A methionine on one of the target's strands, flanked by valines and glycines, marked the middle of the site in this series of 70-residue minibinders. The target was a copper(I)-binding protein from Hyphomicrobiales.

Target sequence: MMPPVEGAKDTRMTKRFAAALLSTLAVGITPSAMAQAPDTFRAGAIVVEAPWSRATPGGAKVGGGYMRITNTGSEPDRLVGGSTVVAEGFEVHRSTVTDGIARMEPVTGGLEIGPGQTVELKPGAMHAMFVNLRQGLKPGETVDGMLVFEKAGALKIAYRVGGIGAQAAPAAANAHQNH

Starting binder sequence: MYKQFKKEAKQLLKLQKEGILNAQTALDKLVKAYYKYSEQVDKDSEEGKQIAKLLKEVVKYFREQIKLEQ

Computed backbone of the complex, before any changes:
């Protein structure tokens, strides 16, 4: 079993969850040390967390965008559009299954997020689509974009690009870490 | 940048009113134009605020048109 000491010692945040407590094992490493706080973007009452995409095969014309959108306000809002620098178009689609056949249909008029509601865009479900990609998306890239909400207005975001076939957001990386 | 965004917004409004674009397509193009011009200004500047205000007004119009076009 590998010791979990890796990287700069000073970033050891052991601030010690010591366990605030008394007794404790010396090494305060937890599994959550690998979990980073998600990237978070805010406009008004809207909070967007963990925007991410998948890498695309060569020649792909479409990319996917995924995230969680929370409306912390008391009135409904609506995602009415978006844009990225990597694609000509941006659409929100929902997947439905009718008679055993999956269909993806655009969410015409935008996606409502009710008061206190969180809506998740994820692979195989409701998702954003980057239409007519100008270039393929590679793992480790960041795709700059924007979302527009009817009440909250425009919100700049950035998608982390994971691997081909990824099912979850890549771990948030330190923006200073460029390899 | 406000002047340029306003010119594009006016063109999209015209094309939608003439039936050349449906309201959803016009809205998508409006958001793309906004992203292009808003990147070039400080969002807290006078000009940035003008661009954001115009966006919200035109978005409201196209949202109403989308309902009518259903």
């Amino acid at each position: 079993m590998m010791p979990p000491v890796e990287g700069a010692k000073d970033t050891r945040m052991t601030k010690r969850f010591a366990a605030a407590l008394l007794s404790t094992l010396a090494v305060g490493i937890t599994p959550s040390a690998m979990a980073q706080a998600p990237d978070t973007f805010r406009a008004g009452a809207i909070v967007v967390e963990a925007p991410w995409s998948r890498a695309t095969p060569g020649g792909a014309k479409v990319g996917g965008g995924y995230m969680r959108i929370t409306n912390t306000g008391s009135e409904p809002d609506r995602l009415v559009g978006g844009s990225t620098v990597v694609a000509e178009g941006f659409e929100v689609h929902r997947s439905t299954v009718t008679d055993g056949i999956a269909r993806m249909e655009p969410v015409t008029g935008g996606l409502e997020i009710g008061p206190g509601q969180t809506v998740e865009l994820k692979p195989g479900a409701m998702h954003a689509m980057f239409v007519n990609l100008r270039q393929g998306l590679k793992p480790g890239e960041t795709v700059d974009g924007m979302l527009v909400f009817e009440k909250a207005g425009a919100l700049k975001i950035a998608y982390r690009v994971g691997g081909i076939g990824a099912q979850a957001a890549p771990a948030a990386a330190n923006a200073h870490q460029n390899h | 940048m406000y002047k340029q965004f306003k010119k594009e917004a006016k063109q999209l409004l015209k094309l939608q009113k003439e039936g050349i674009l449906n309201a959803q397509t016009a809205l998508d193009k409006l958001v793309k134009a906004y992203y292009k011009y808003s990147e070039q200004v400080d969002k807290d500047s006078e000009e940035g605020k003008q661009i954001a205000k115009l966006l919200k007004e035109v978005v409201k119009y196209f949202r109403e048109q989308i309902k009518l076009e259903q």

All structures and effects on binding described here were computed, and none was measured.

That methionine, M146, formed a nonpolar patch with the target's V80, G82, V85 and V148, bordered by charged residues including R78, E88, R134, E150 and K156. Every target residue discussed is numbered 78 or above, and lower numbers belong to the binder.

In the starting model, helix 2 of the binder laid V31, Y34 and Y35 across this patch, while helix 3 contributed L55, K56 and R63. Each design was made from the best one so far, called the parent, and compared with it.

R63D, in helix 3, ranked far lower than the starting design. The binder's arginine had formed a salt bridge with the target's E150, hydrogen-bonded to the backbone of G109, and rested against R78 and V80. With aspartate, the binder could not be placed reliably. Although the change removed a positive charge from beside R78, a short acid probably could not span the same surface and would have been repelled by E150.

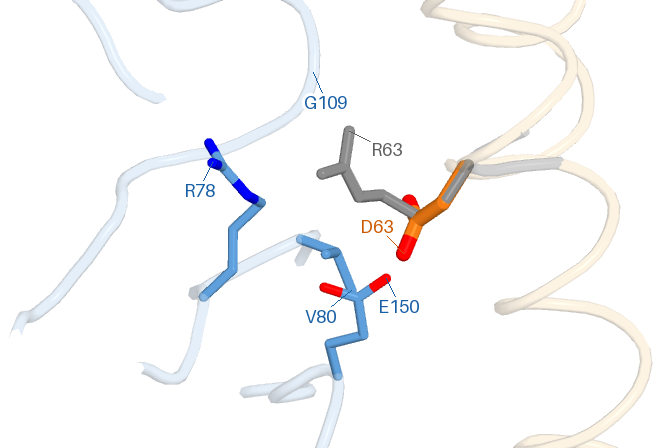
R63D laid onto the parent's pose near target R78, V80, G109 and E150, with the old side chain in gray, the new one in orange and target residues in blue. Each close-up shows one of several predicted models, with close polar atoms joined by dashes; the discussion ignores those that don't recur across predictions.

D28A and K32E, made together in helix 2, caused a large decrease in predicted affinity. D28 had held no steady contact, whereas K32 had hydrogen-bonded to the backbone of the target's E88, close to the like-charged R134. The design had no dependable pose. A glutamate near E88 may have cost more than any attraction to R134 repaid, but the effects of the two changes could not be separated.

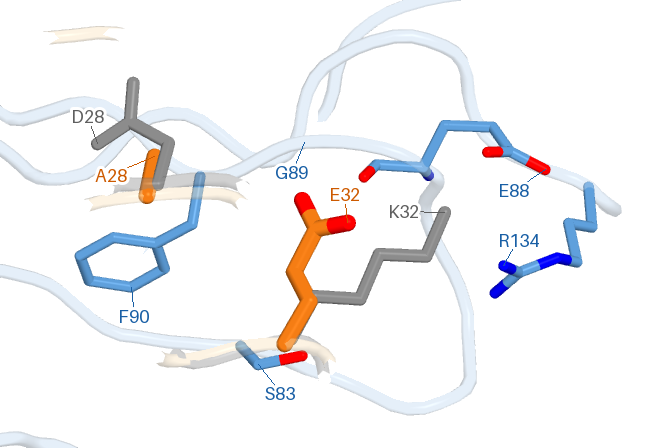
D28A and K32E laid onto the parent's pose, with target S83, E88, G89, F90 and R134.

With D28N in helix 2 and K67I in helix 3, predicted binding was much stronger. Neither old side chain had engaged the target consistently, but N28 now lay against its G89 and I67 against its G109. Glycines leave the backbone accessible, which plausibly suited these uncharged partners. Elsewhere, the binder's Q24 reached E91, K32 traded its hydrogen bond to E88 for bonds to S83 and the T84 backbone, and Y35 drew away from S83 and T84. The gain belonged to the pair, and both changes were carried into the new parent.

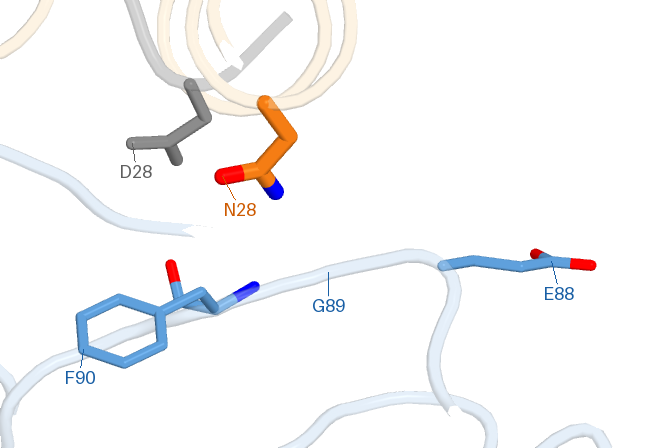
D28N beside target E88, G89 and F90.

K56Y, in helix 3, ranked far worse than this parent. The lysine had donated a hydrogen bond to the backbone of the target's K151, and with tyrosine no trustworthy arrangement of the complex emerged. A rigid ring may have been hard to fit against that stretch of the target, though there were no reliable contacts to confirm it.

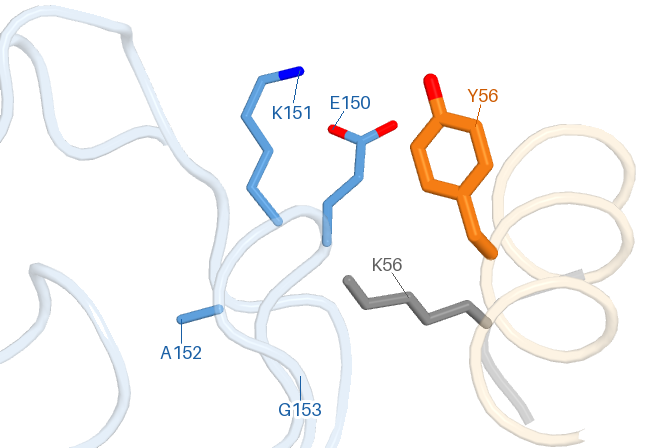
K56Y beside target E150, K151, A152 and G153.

K56M, at the same position, increased predicted affinity. The methionine gave up the hydrogen bond to K151 and settled against the target's V148, E150 and G153, while the binder's R63 picked up contact with V80. Set beside the tyrosine result, this suggested that a slim, flexible nonpolar chain could follow the edge of the patch where a ring could not. This design became the parent.

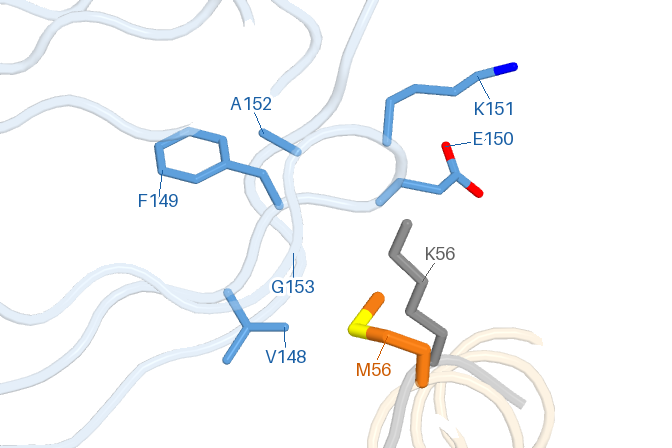
K56M with target V148, F149, E150, K151, A152 and G153.

E39S, in helix 2, was expected to hurt binding badly. Glutamate and serine each only grazed the target's K156, so the contacts did not explain the size of the loss. Attraction between the acid and that lysine, which can act without close packing, was one possible reason.

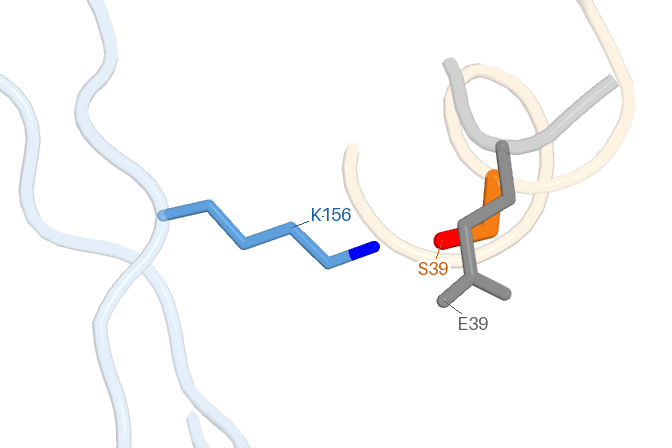
E39S near target K156.

Predicted binding was far weaker with R63Q. Glutamine kept some of arginine's length and its ability to donate hydrogen bonds, but could not form the salt bridge to the target's E150, and the binder's placement became uncertain. Since a neutral replacement also fared poorly, the earlier aspartate result probably reflected the loss of arginine itself as well as any repulsion.

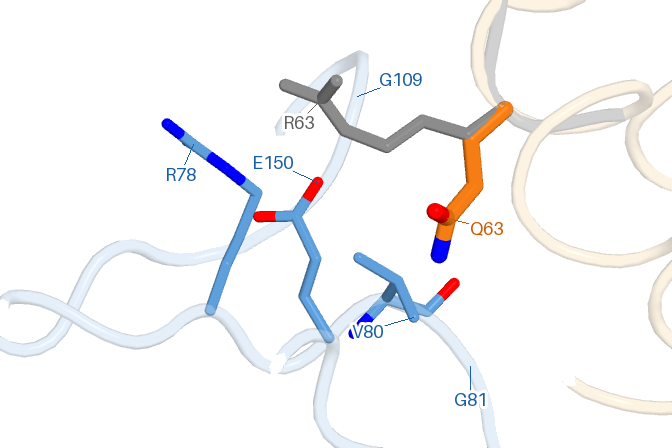
R63Q laid onto the parent's pose, with target R78, V80, G81, G109 and E150.

The design carrying V31E, in helix 2, ranked far lower. The valine had sat in the middle of the interface against the target's G82, S83, M146 and V148, and the glutamate version found no convincing pose. The likely cause was the cost of stripping water from a charged group on a surface that offered no opposite charge.

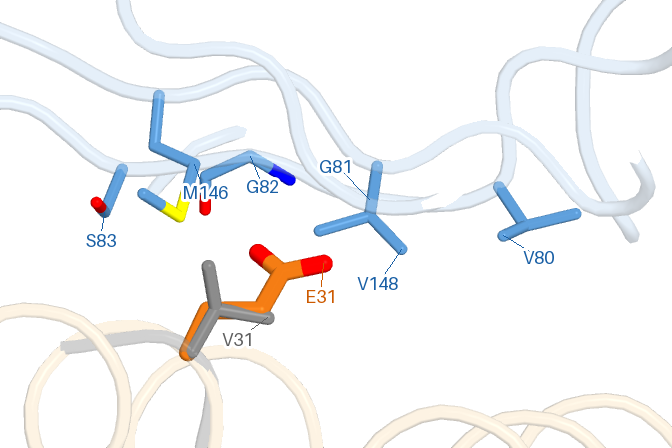
V31E laid onto the parent's pose, with target V80, G81, G82, S83, M146 and V148.

K32M left predicted affinity about the same. The lysine had hydrogen-bonded to the target backbone at T84 and A87 and leaned on E88. Methionine only brushed S83, T84, A87 and R134, and the binder's M56 lost touch with G153. The hydrogen bonds may have been worth little on balance, perhaps because lysine also brought a positive charge near R134. The parent kept K32.

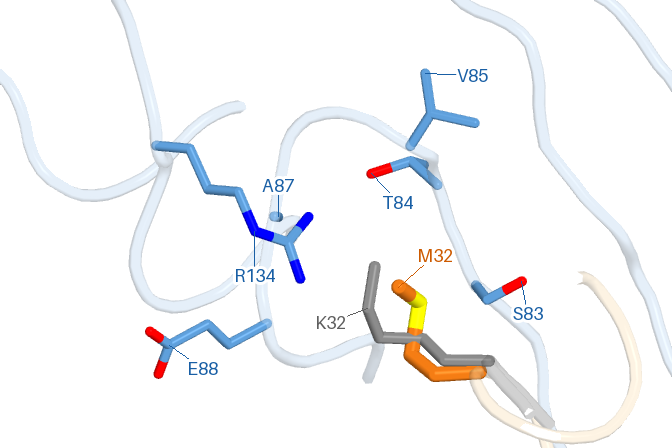
K32M with target S83, T84, V85, A87, E88 and R134.

R63H sharply decreased predicted affinity. The binder adopted a different pose, in which histidine hydrogen-bonded to the target's S83 and also lay against T84, G145 and M146, away from arginine's partners around E150 and G109. These new contacts therefore belonged to a rearranged complex. Like aspartate and glutamine, histidine apparently lacked the combination of reach and positive charge that supported the parent's pose.

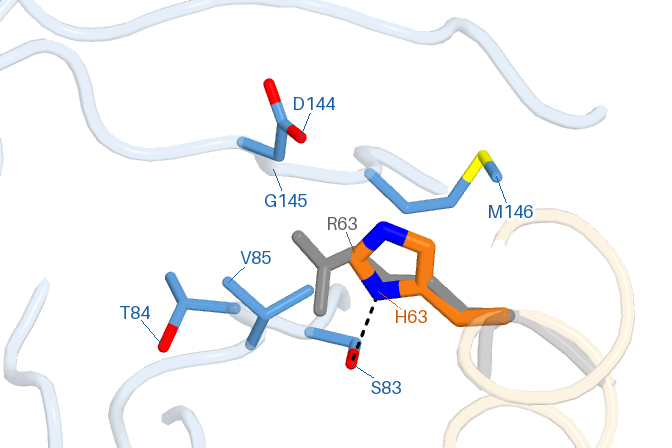
R63H with the parent binder laid onto the new pose, near target S83, T84, V85, D144, G145 and M146.

N28D, which restored the starting residue while keeping I67, ranked worse. Contact with the target's G89 disappeared, and the binder's K32 moved from the backbone of T84 and A87 back to that of E88. Y35 regained S83 and T84 but left K156. This comparison isolated a contribution from asparagine, possibly because an acid was unwelcome near the target's E88 and E91, although it left the value of I67 open. N28 stayed.

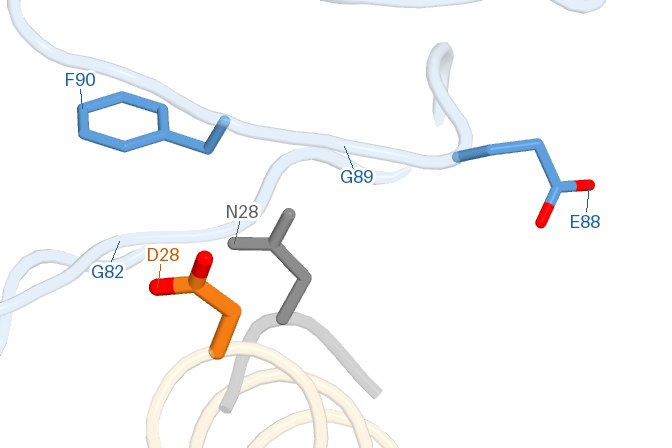
N28D with target G82, E88, G89 and F90.

Y35W, in helix 2, was expected to help binding. In the parent, tyrosine had touched the target's V85, M146 and K156. Tryptophan kept V85 and M146, left K156, and spread over S83, T84, D144 and G145. The binder's K32 also gained a hydrogen bond to S83, while in helix 3, M56 lost G153, V59 lost V148 and R63 lost V80. The larger ring's coverage of both strands seemed to outweigh those losses, and this design took over as the parent.

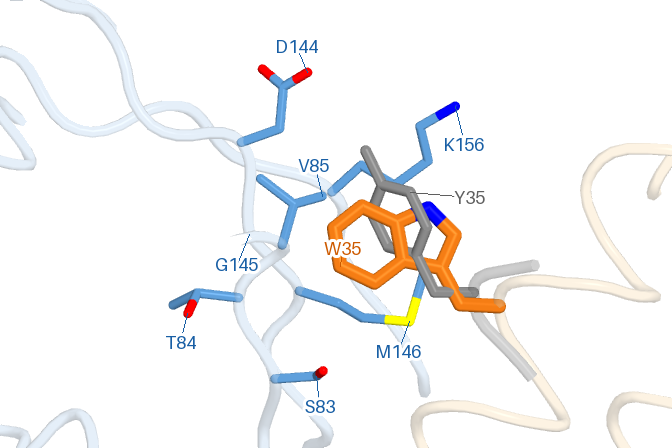
Y35W with target S83, T84, V85, D144, G145, M146 and K156.

V31I ranked about level with that parent. Isoleucine retained the target's G82 and V148 and reached G81, but no longer met S83 or M146. The position evidently tolerated a slightly larger nonpolar side chain, which shifted its footprint without a clear benefit, so valine was retained.

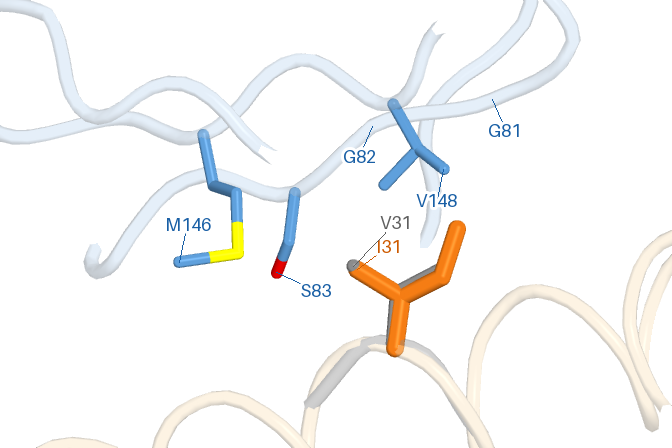
V31I with target G81, G82, S83, M146 and V148.

Y34R, also in helix 2, made predicted binding much weaker. Tyrosine had covered the target's M146 and A154, whereas arginine held only M146. Losses extended across the binder, as Q24 left E91, K32 lost its hydrogen bond to S83, and I67 left G109. An aromatic face probably suited this nonpolar spot better than a flexible charged chain and may have helped seat both helices.

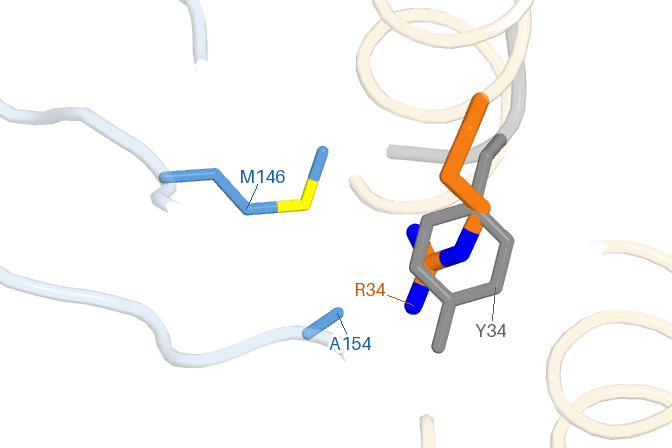
Y34R beside target M146 and A154.

For L27V, in helix 2, predicted affinity decreased steeply. Leucine had made only glancing contact with the target's V80, and valine was similarly marginal at V80 and G81, so the local contacts explained little. Elsewhere, the binder's Q24, N28 and R63 lost their packing against E91, G89 and G109 respectively, although M56 regained G153. Valine is shorter and less favorable in helices, and may have disturbed the binder's own packing. L27 was kept.

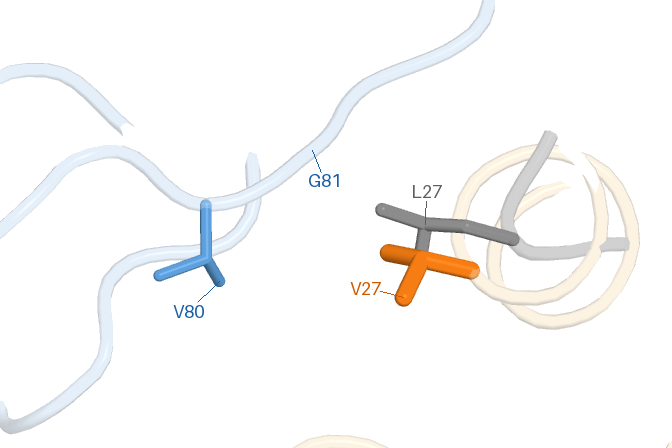
L27V beside target V80 and G81.

The best design overall was the one produced by Y35W, which also carried D28N, K56M and K67I. It ranked far higher than the start, and its interface was predicted with confidence.

Final binder sequence: MYKQFKKEAKQLLKLQKEGILNAQTALNKLVKAYWKYSEQVDKDSEEGKQIAKLLMEVVKYFREQIILEQ

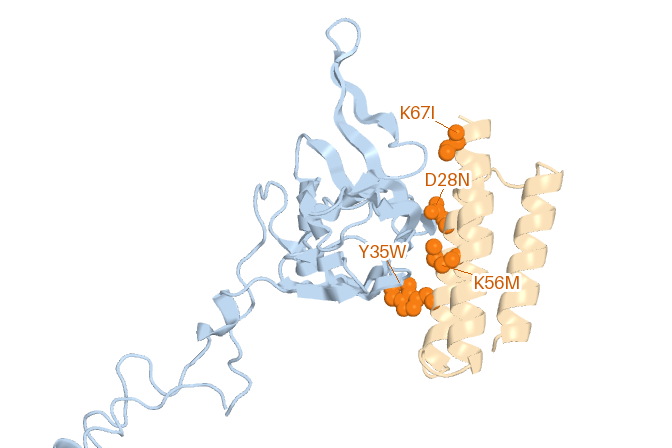
The whole final complex, with the target in pale blue, the binder in pale orange and the side chains that differ from the start as orange spheres.

The predictions favored a binder that covered the target's M146 and V148 patch with nonpolar side chains. On helix 2, that meant valine or isoleucine at 31, tyrosine at 34 and tryptophan at 35, with a flexible methionine at 56 extending the cover from helix 3. Around this center, they favored arginine at 63 for the target's E150 and G109, and neutral asparagine at 28, which in the final model touched G89 and hydrogen-bonded to the F90 backbone. Isoleucine at 67 rested on G109 but was never tested alone, and position 32 accepted either lysine or methionine.

The predictions disfavored charge at binder positions 31 and 34, tyrosine at 56, aspartate at 28, the D28A and K32E pair, and every replacement tried for R63. They also favored keeping the binder's L27 and E39, the latter salt-bridged to the target's K156 in the final model. Both had looked marginal from their contacts when changed, yet shortening either carried a large predicted cost.